Mutating a nanobody against a bacterial histidine kinase

Target, a bacterial histidine kinase or one domain of it: MTEDLAELIFEQAPDAIIFADLAGAIRAWNAGAERVFGHTAAEAIGQHLDLIIPEQFREAHWRGYSRALAAGETKYQGQVLPTRAVRRDGETIYVELSFAIIHGREGGGVIGALAHARDITERWIREREQRRELRDLQQRASGDTRATPQTTHTGQPHS

Starting nanobody binder, numbered sequentially along its chain: EVQLLESGGGEVQPGGSLRLSCAASGFTLGDYWMSWYRQAPGKQREWVSTINDLGGTIYAESVKGRFTISRDNAKNTLYLQMSSLRAEDTAVYYCARPEDYSIFPPYGGGVVWGQGTLVTVKP

Here is the predicted structure of the unmutated complex.
């Protein structure tokens, strides 16, 4: 029996790879997805993407999902966004997400959506704390200098 | 009452720059995905750029490298910095809180549109 190279690449890819069908049912969940989201493939396959979506966002997600599949494209394809997700244990995590609409072979129609996700939780939290500390230092410095009133926080923009 | 109010439009020469502003009231802008759209005369409204609640940004291909979306959460204001402007950028620009997200949207809340600000790129 010939080993399927595509299956090895999918399973051993370092980041999470998820495929969901037209109904939003998870049909592929690699080892990266198990590590990032905490669900085993056995738990995730056949479930809906709600599994990793915070409850308050689920309705909006399904509207966007349905629209993207109907259009056969997403305006975000090829671009990466930081996004909130939820792990099996309920913990909020942050992932860099990219998304692609998948078409069937031989000019076939849309068959579902691929998500690629990299866990950035530790980096995100660290960077958020660093931004908070910088703002605090800048506020103290402005207070210590008794305000540079001319275009204070808008002085010399650094774009 | 939820409102968006755009400003900063005007006339500019080709290659010039403008910064559009969008003041939000009735909601915390930084909790939502926010977008700019534009509509040229006789054309359909088209998406320009989006910033999500985590600060990630995405752009339409036609504006990448020339436009920058940003926000100031303390002022509850969204911005679009436009540079290297071309005649094709002439349009009414709209600020929006859309619901048209990727498969991982942050918050629902219903679509809100501003009334628009006109940008004209003149020869």

All structures and binding effects here are computed predictions that only experiments could confirm.

Round 1. True or false: compared with the starting nanobody, I103→L/P106→S in its CDR3 loop changes binding very little.

Prediction: True. Binder L103 trades isoleucine's packing against target H61 for a backbone hydrogen bond to it and contact with target L97. Binder S106 reaches target R67 and K75, whereas proline had no steady partner. The new contacts bring no clear benefit, so the starting design remains the parent sequence.

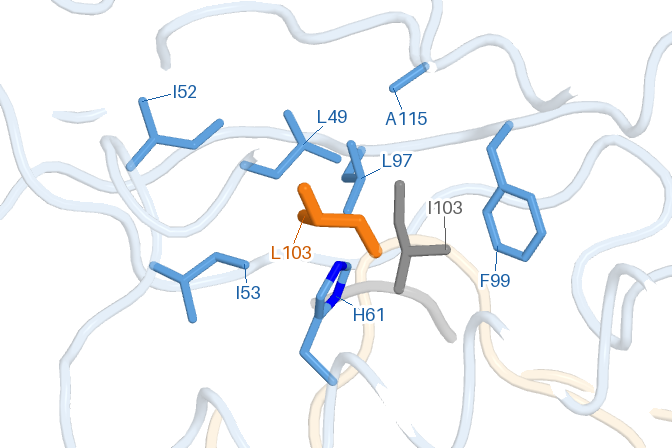
I103→L near target H61 and L97, with the old side chain gray, the new one orange and target residues blue. The close-ups each come from a single predicted structure, whose polar contacts are dashed; the discussion ignores those that don't recur across predictions.

Round 2. Does D53→V in CDR2 improve or worsen binding relative to the parent sequence?

Prediction: It worsens binding. Binder D53 forms a salt bridge with target R84, while uncharged valine finds no lasting partner. The binder shifts and gains CDR3 contacts with target F57, R63 and G64, but these apparently cannot replace the charge pair. D53 stays.

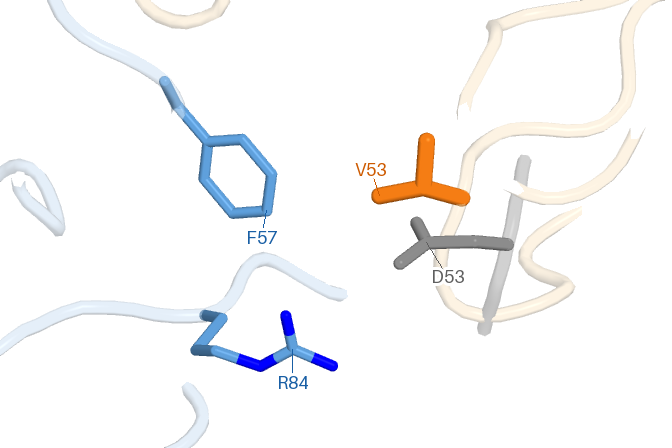
D53→V with target F57 and R84.

Round 3. What does N52→F in CDR2 do to target engagement?

Prediction: Probably much weaker engagement. Binder N52 hydrogen-bonds to the backbone of target P82. Phenylalanine's side chain cannot make that bond and may be too bulky here, although the variant cannot be placed reliably enough to tell. N52 stays.

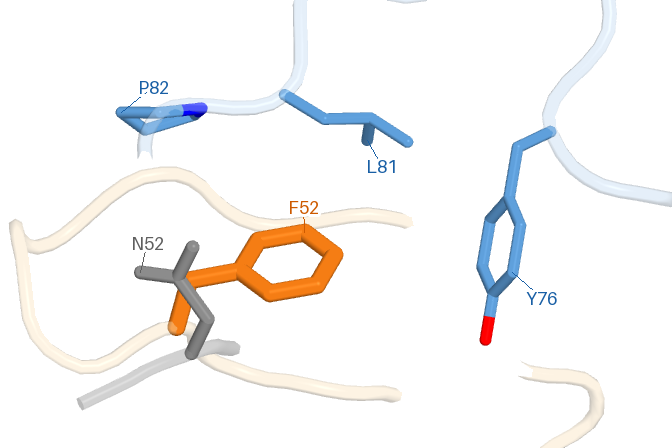
N52→F with target Y76, L81 and P82.

Round 4. True or false: P106→S/G109→D in CDR3 makes little difference to binding.

Prediction: False; binding improves. Binder S106 rests against target G64 and R67, where proline made no steady contact, and binder Y107 now meets target E73. Neither glycine nor aspartate at binder position 109 has a consistent partner. Since P106→S was previously paired with a different mutation, neither change can take sole credit. Both enter the parent sequence.

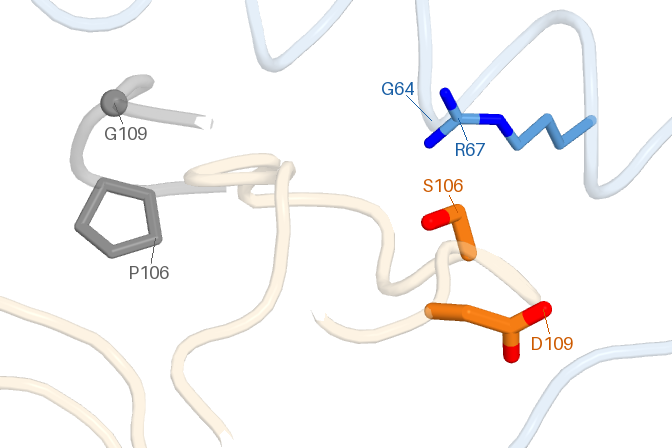
P106→S/G109→D near target G64 and R67, with the old binder overlaid on the new pose.

Round 5. Can you tell whether P105→Y in CDR3 helps or hurts binding?

Prediction: It hurts. Binder P105 lies against target Y76, whereas tyrosine meets target G64 and R67 in a shifted pose. Binder I103 loses target H61, and binder Y107 loses target E73. Proline's rigid ring may hold the loop in a shape that fits this surface, and it is retained.

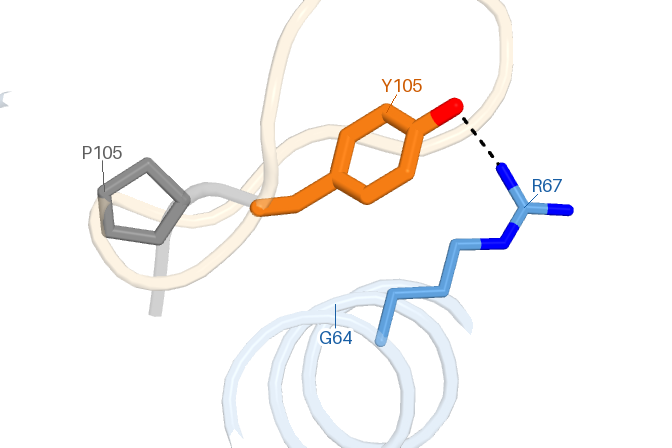
P105→Y near target G64 and R67, with the old binder overlaid on the new pose.

Round 6. What follows for target engagement from I103→L/F104→V in CDR3?

Prediction: Probably stronger engagement. Binder I103 contacts target I53, H61 and L97, while binder F104 sits among target L49, Y65, F99 and A115. Afterward, leucine only grazes target Y76 and F99, and valine rests on target A68. These sparser contacts do not explain the gain. Both mutations join the parent sequence.

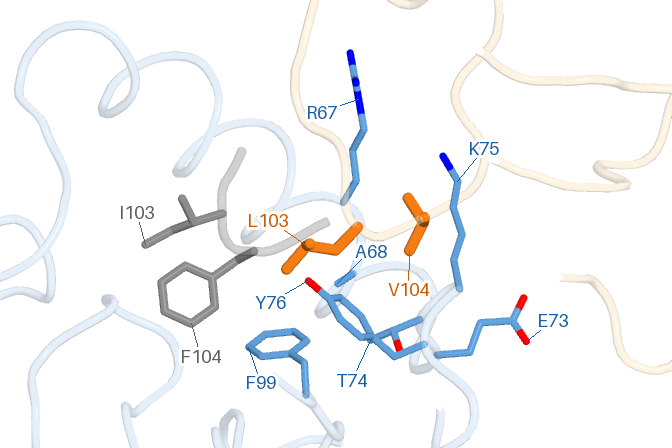
I103→L/F104→V near target A68, Y76 and F99, with the old binder overlaid on the new pose.

Round 7. True or false: S102→Q/S106→D in CDR3 leaves binding close to that of the parent sequence.

Prediction: False; binding deteriorates sharply. Binder position 102 has no stable partner before or after. Binder S106 only brushes target R67 and K75, while aspartate makes a salt bridge to the former and a backbone hydrogen bond to the latter. These favorable-looking contacts leave the loss unexplained, and the pair is dropped.

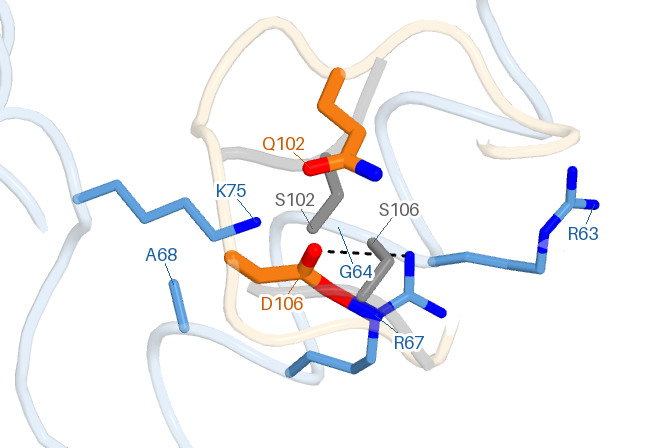
S102→Q/S106→D near target G64, R67 and K75, with the old binder overlaid on the new pose.

Round 8. Does V104→F/S106→A in CDR3 improve or worsen binding?

Prediction: It worsens binding. Binder V104 contacts target A68, and phenylalanine adds target H61, G64, Y65 and F99. Binder A106 lacks serine's hydroxyl but makes a backbone hydrogen bond to target K75. Either the larger ring or the missing hydroxyl could be responsible. Neither mutation is kept.

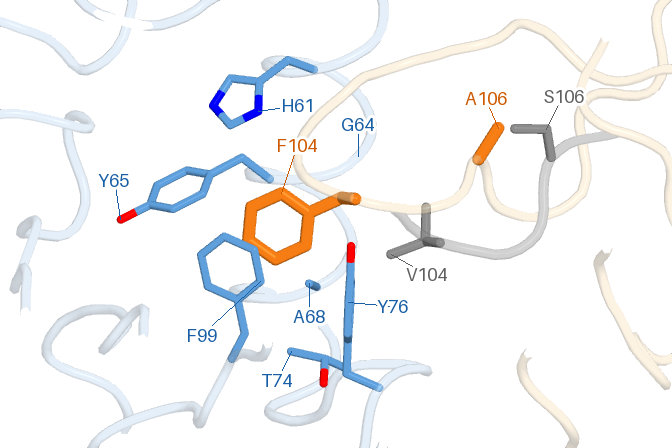
V104→F/S106→A near target H61, Y65, A68 and F99, with the old binder overlaid on the new pose.

Round 9. How does L54→F/I58→L in CDR2 affect target engagement?

Prediction: Probably far weaker engagement. Binder L54 nestles among target P82, T83, R84, Y94 and W124, and binder I58 lies against target K75, Q79 and L81. The variant has no dependable pose. Both replacements are still hydrophobic, which suggests that shape matters at one or both sites. The parent sequence stands.

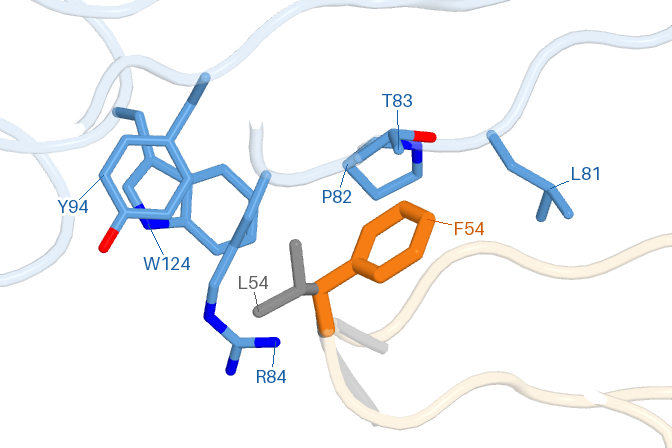
L54→F near target P82, R84, Y94 and W124, with the variant overlaid on the earlier pose.

Round 10. True or false: I58→T/V104→Y, spanning CDR2 and CDR3, hardly alters binding.

Prediction: False; binding falls steeply. Threonine offers less nonpolar surface where binder I58 meets target K75, Q79 and L81, and tyrosine adds bulk where binder V104 meets target A68. Either could disturb the fit, but no trustworthy pose emerges to show how. Both are discarded.

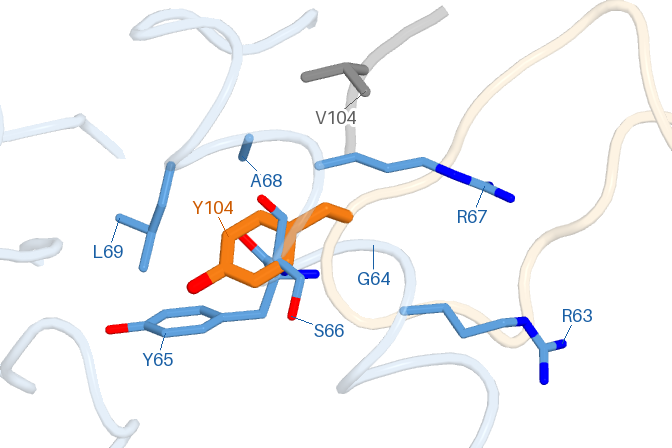
V104→Y near target G64, Y65 and A68, with the variant overlaid on the earlier pose.

Round 11. Can you tell whether D100→G in CDR3 strengthens or weakens binding?

Prediction: It strengthens binding. Binder D100 touches target A60 and forms a salt bridge with target R67, while glycine only skims A60. However, binder Y101 and L103 gain backbone hydrogen bonds to target H61, and binder S35 gains a hydrogen bond to target K75. Glycine's flexibility may let the loop settle well enough to outweigh the lost bridge. G100 enters the parent sequence.

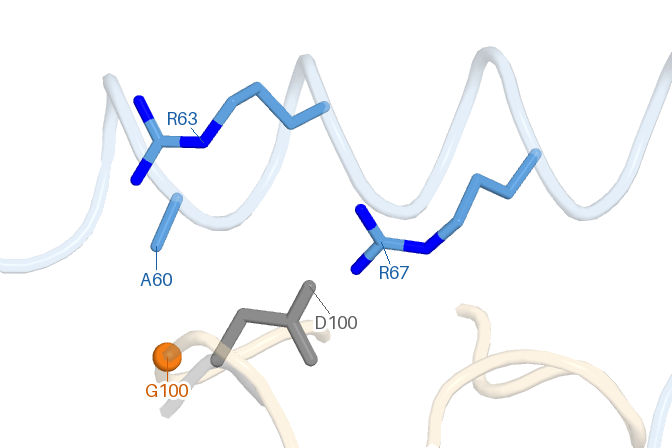
D100→G with target A60, R63 and R67.

Round 12. What is the consequence of V104→F/D109→G in CDR3 for target engagement?

Prediction: Probably much weaker engagement. In the parent sequence, V104 now fits against target Y65, A68, T74 and F99, and binder D109 forms a salt bridge with target K75. Phenylalanine reaches toward target L49 and A115, while glycine removes the bridge. The binder shifts, and its S35 and P105 lose their hydrogen bonds to target K75, plausibly adding to the cost. The pair is rejected.

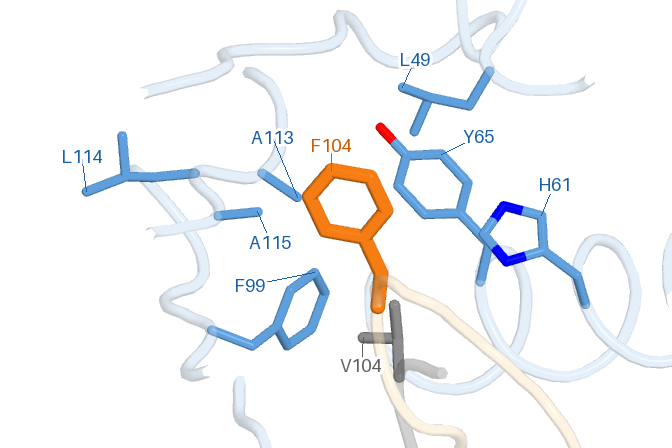
V104→F with target L49, Y65, F99 and A115.

Round 13. True or false: Y101→D/D109→R in CDR3 has little effect on binding.

Prediction: False; binding deteriorates greatly. Binder position 101 exchanges aromatic packing against target F57 for a salt bridge with target R67. Binder R109 loses aspartate's bridge to target K75 and may be repelled by that lysine. The pose moves, and binder S35 and Y37 also release the lysine. The parent sequence is unchanged.

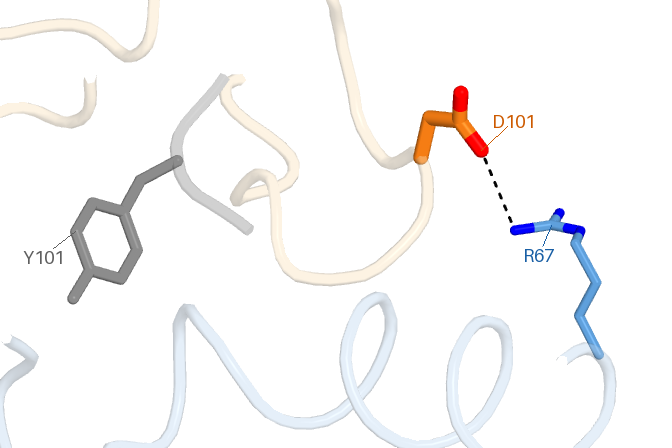
Y101→D near target R67, with the old binder overlaid on the new pose.

Round 14. Does S35→R/L103→V, spanning CDR1 and CDR3, improve or worsen binding?

Prediction: It worsens binding considerably. Binder R35 loses serine's hydrogen bond to target K75 and introduces a like charge. Binder L103 spans target I53, H61, T83, L97 and F99, but the shorter valine retains only H61. Both losses could contribute, and neither mutation is carried forward.

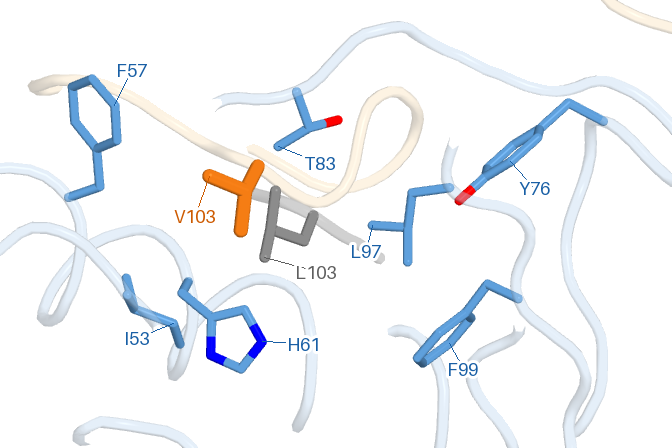
L103→V with target I53, H61, T83, L97 and F99.

Round 15. What would you expect D53→T/L54→W in CDR2 to do to target engagement?

Prediction: Probably far weaker engagement. Threonine lacks the charge that pairs binder D53 with target R84, and tryptophan may overfill binder L54's site beside target Y94 and W124. The variant's placement is too uncertain to confirm either idea. The parent sequence stays.

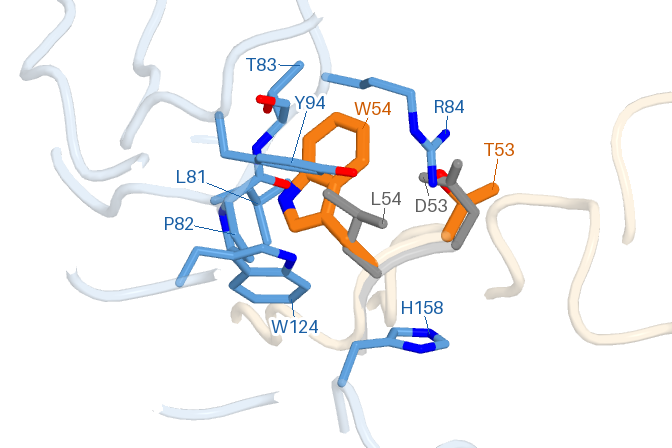
D53→T/L54→W near target R84, Y94 and W124, with the variant overlaid on the earlier pose.

Round 16. True or false: V104→Y/D109→E in CDR3 leaves binding much as it is.

Prediction: False; binding drops sharply. Binder Y104 gives up valine's contacts with target A68 and T74 and reaches target L49, H61 and A113. Binder E109 keeps the negative charge but loses the bridge to target K75 as the pose shifts. The ring's bulk or glutamate's extra length may be the cause, and both are set aside.

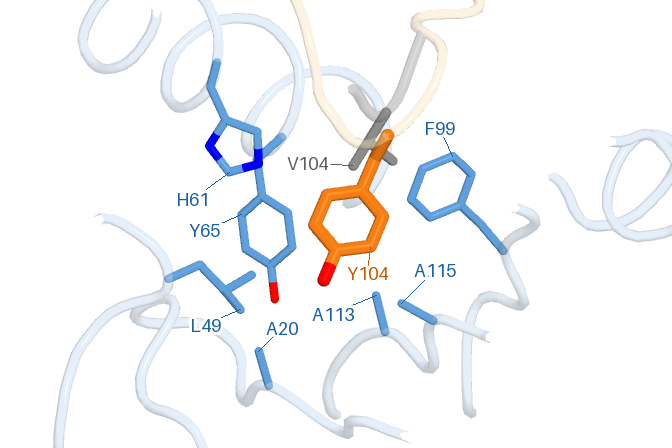
V104→Y with target L49, H61, Y65, F99 and A113.

Round 17. Can you tell whether T50→Y/Y101→I, spanning CDR2 and CDR3, helps or hurts binding?

Prediction: It hurts greatly. Binder Y50 presses against target K75, which threonine only grazed, and binder S35 and Y37 lose their hydrogen bonds to that lysine, perhaps through crowding. Binder I101 still touches target F57 but lacks tyrosine's backbone bond to target H61. Neither mutation is kept.

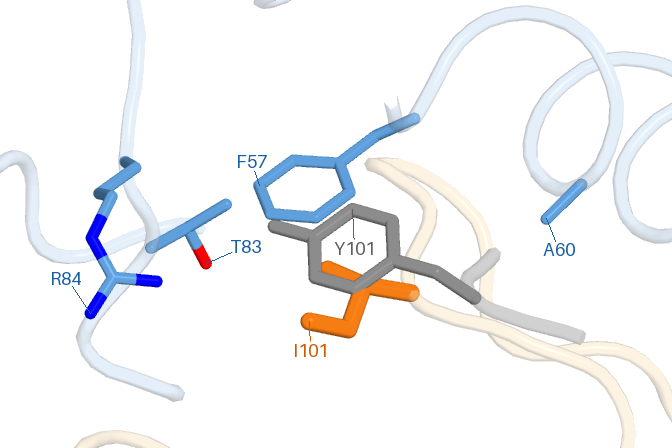
Y101→I with target F57, A60, T83 and R84.

The best design carries D100→G/I103→L/F104→V/P106→S/G109→D and is predicted to bind far better than the starting nanobody, with a confidently modelled interface.

Its sequence: EVQLLESGGGEVQPGGSLRLSCAASGFTLGDYWMSWYRQAPGKQREWVSTINDLGGTIYAESVKGRFTISRDNAKNTLYLQMSSLRAEDTAVYYCARPEGYSLVPSYGDGVVWGQGTLVTVKP

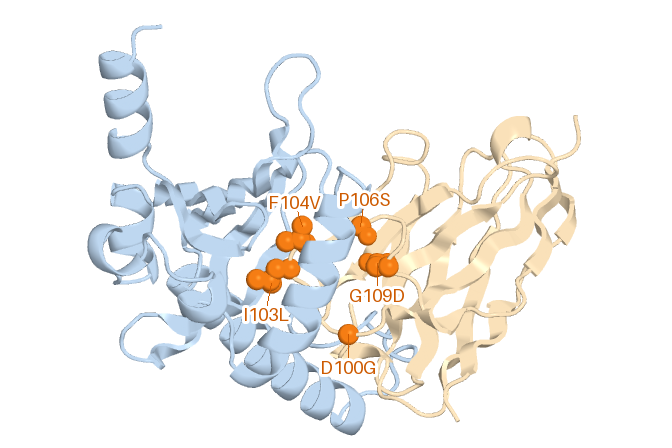
The final complex, with the target pale blue, the binder pale orange and side chains that differ from the start as orange spheres.

Against this target, the predictions favor preserving the binder's CDR2: an amide at 52 for the backbone of target P82, an acid at 53 for target R84, leucine at 54 beside target Y94 and W124, and isoleucine at 58 against target L81.

In CDR3, they favor flexible G100 and rigid P105, with aromatic Y101 against target F57 and a small serine at binder position 106. Binder L103 and V104 supply aliphatic packing around target F99. Target K75 is best surrounded by the hydroxyls of binder S35 and Y37, the backbone of binder P105 and the short acid of binder D109. Many of these preferences come from paired mutations, so their individual weights are uncertain.

The predictions disfavor designs with aromatic rings at binder positions 52, 54, 104 or 105, or with added bulk or positive charge near target K75. Extra packing or a new salt bridge does not by itself mean better predicted binding, especially when the existing hydrogen bonds to that lysine are lost.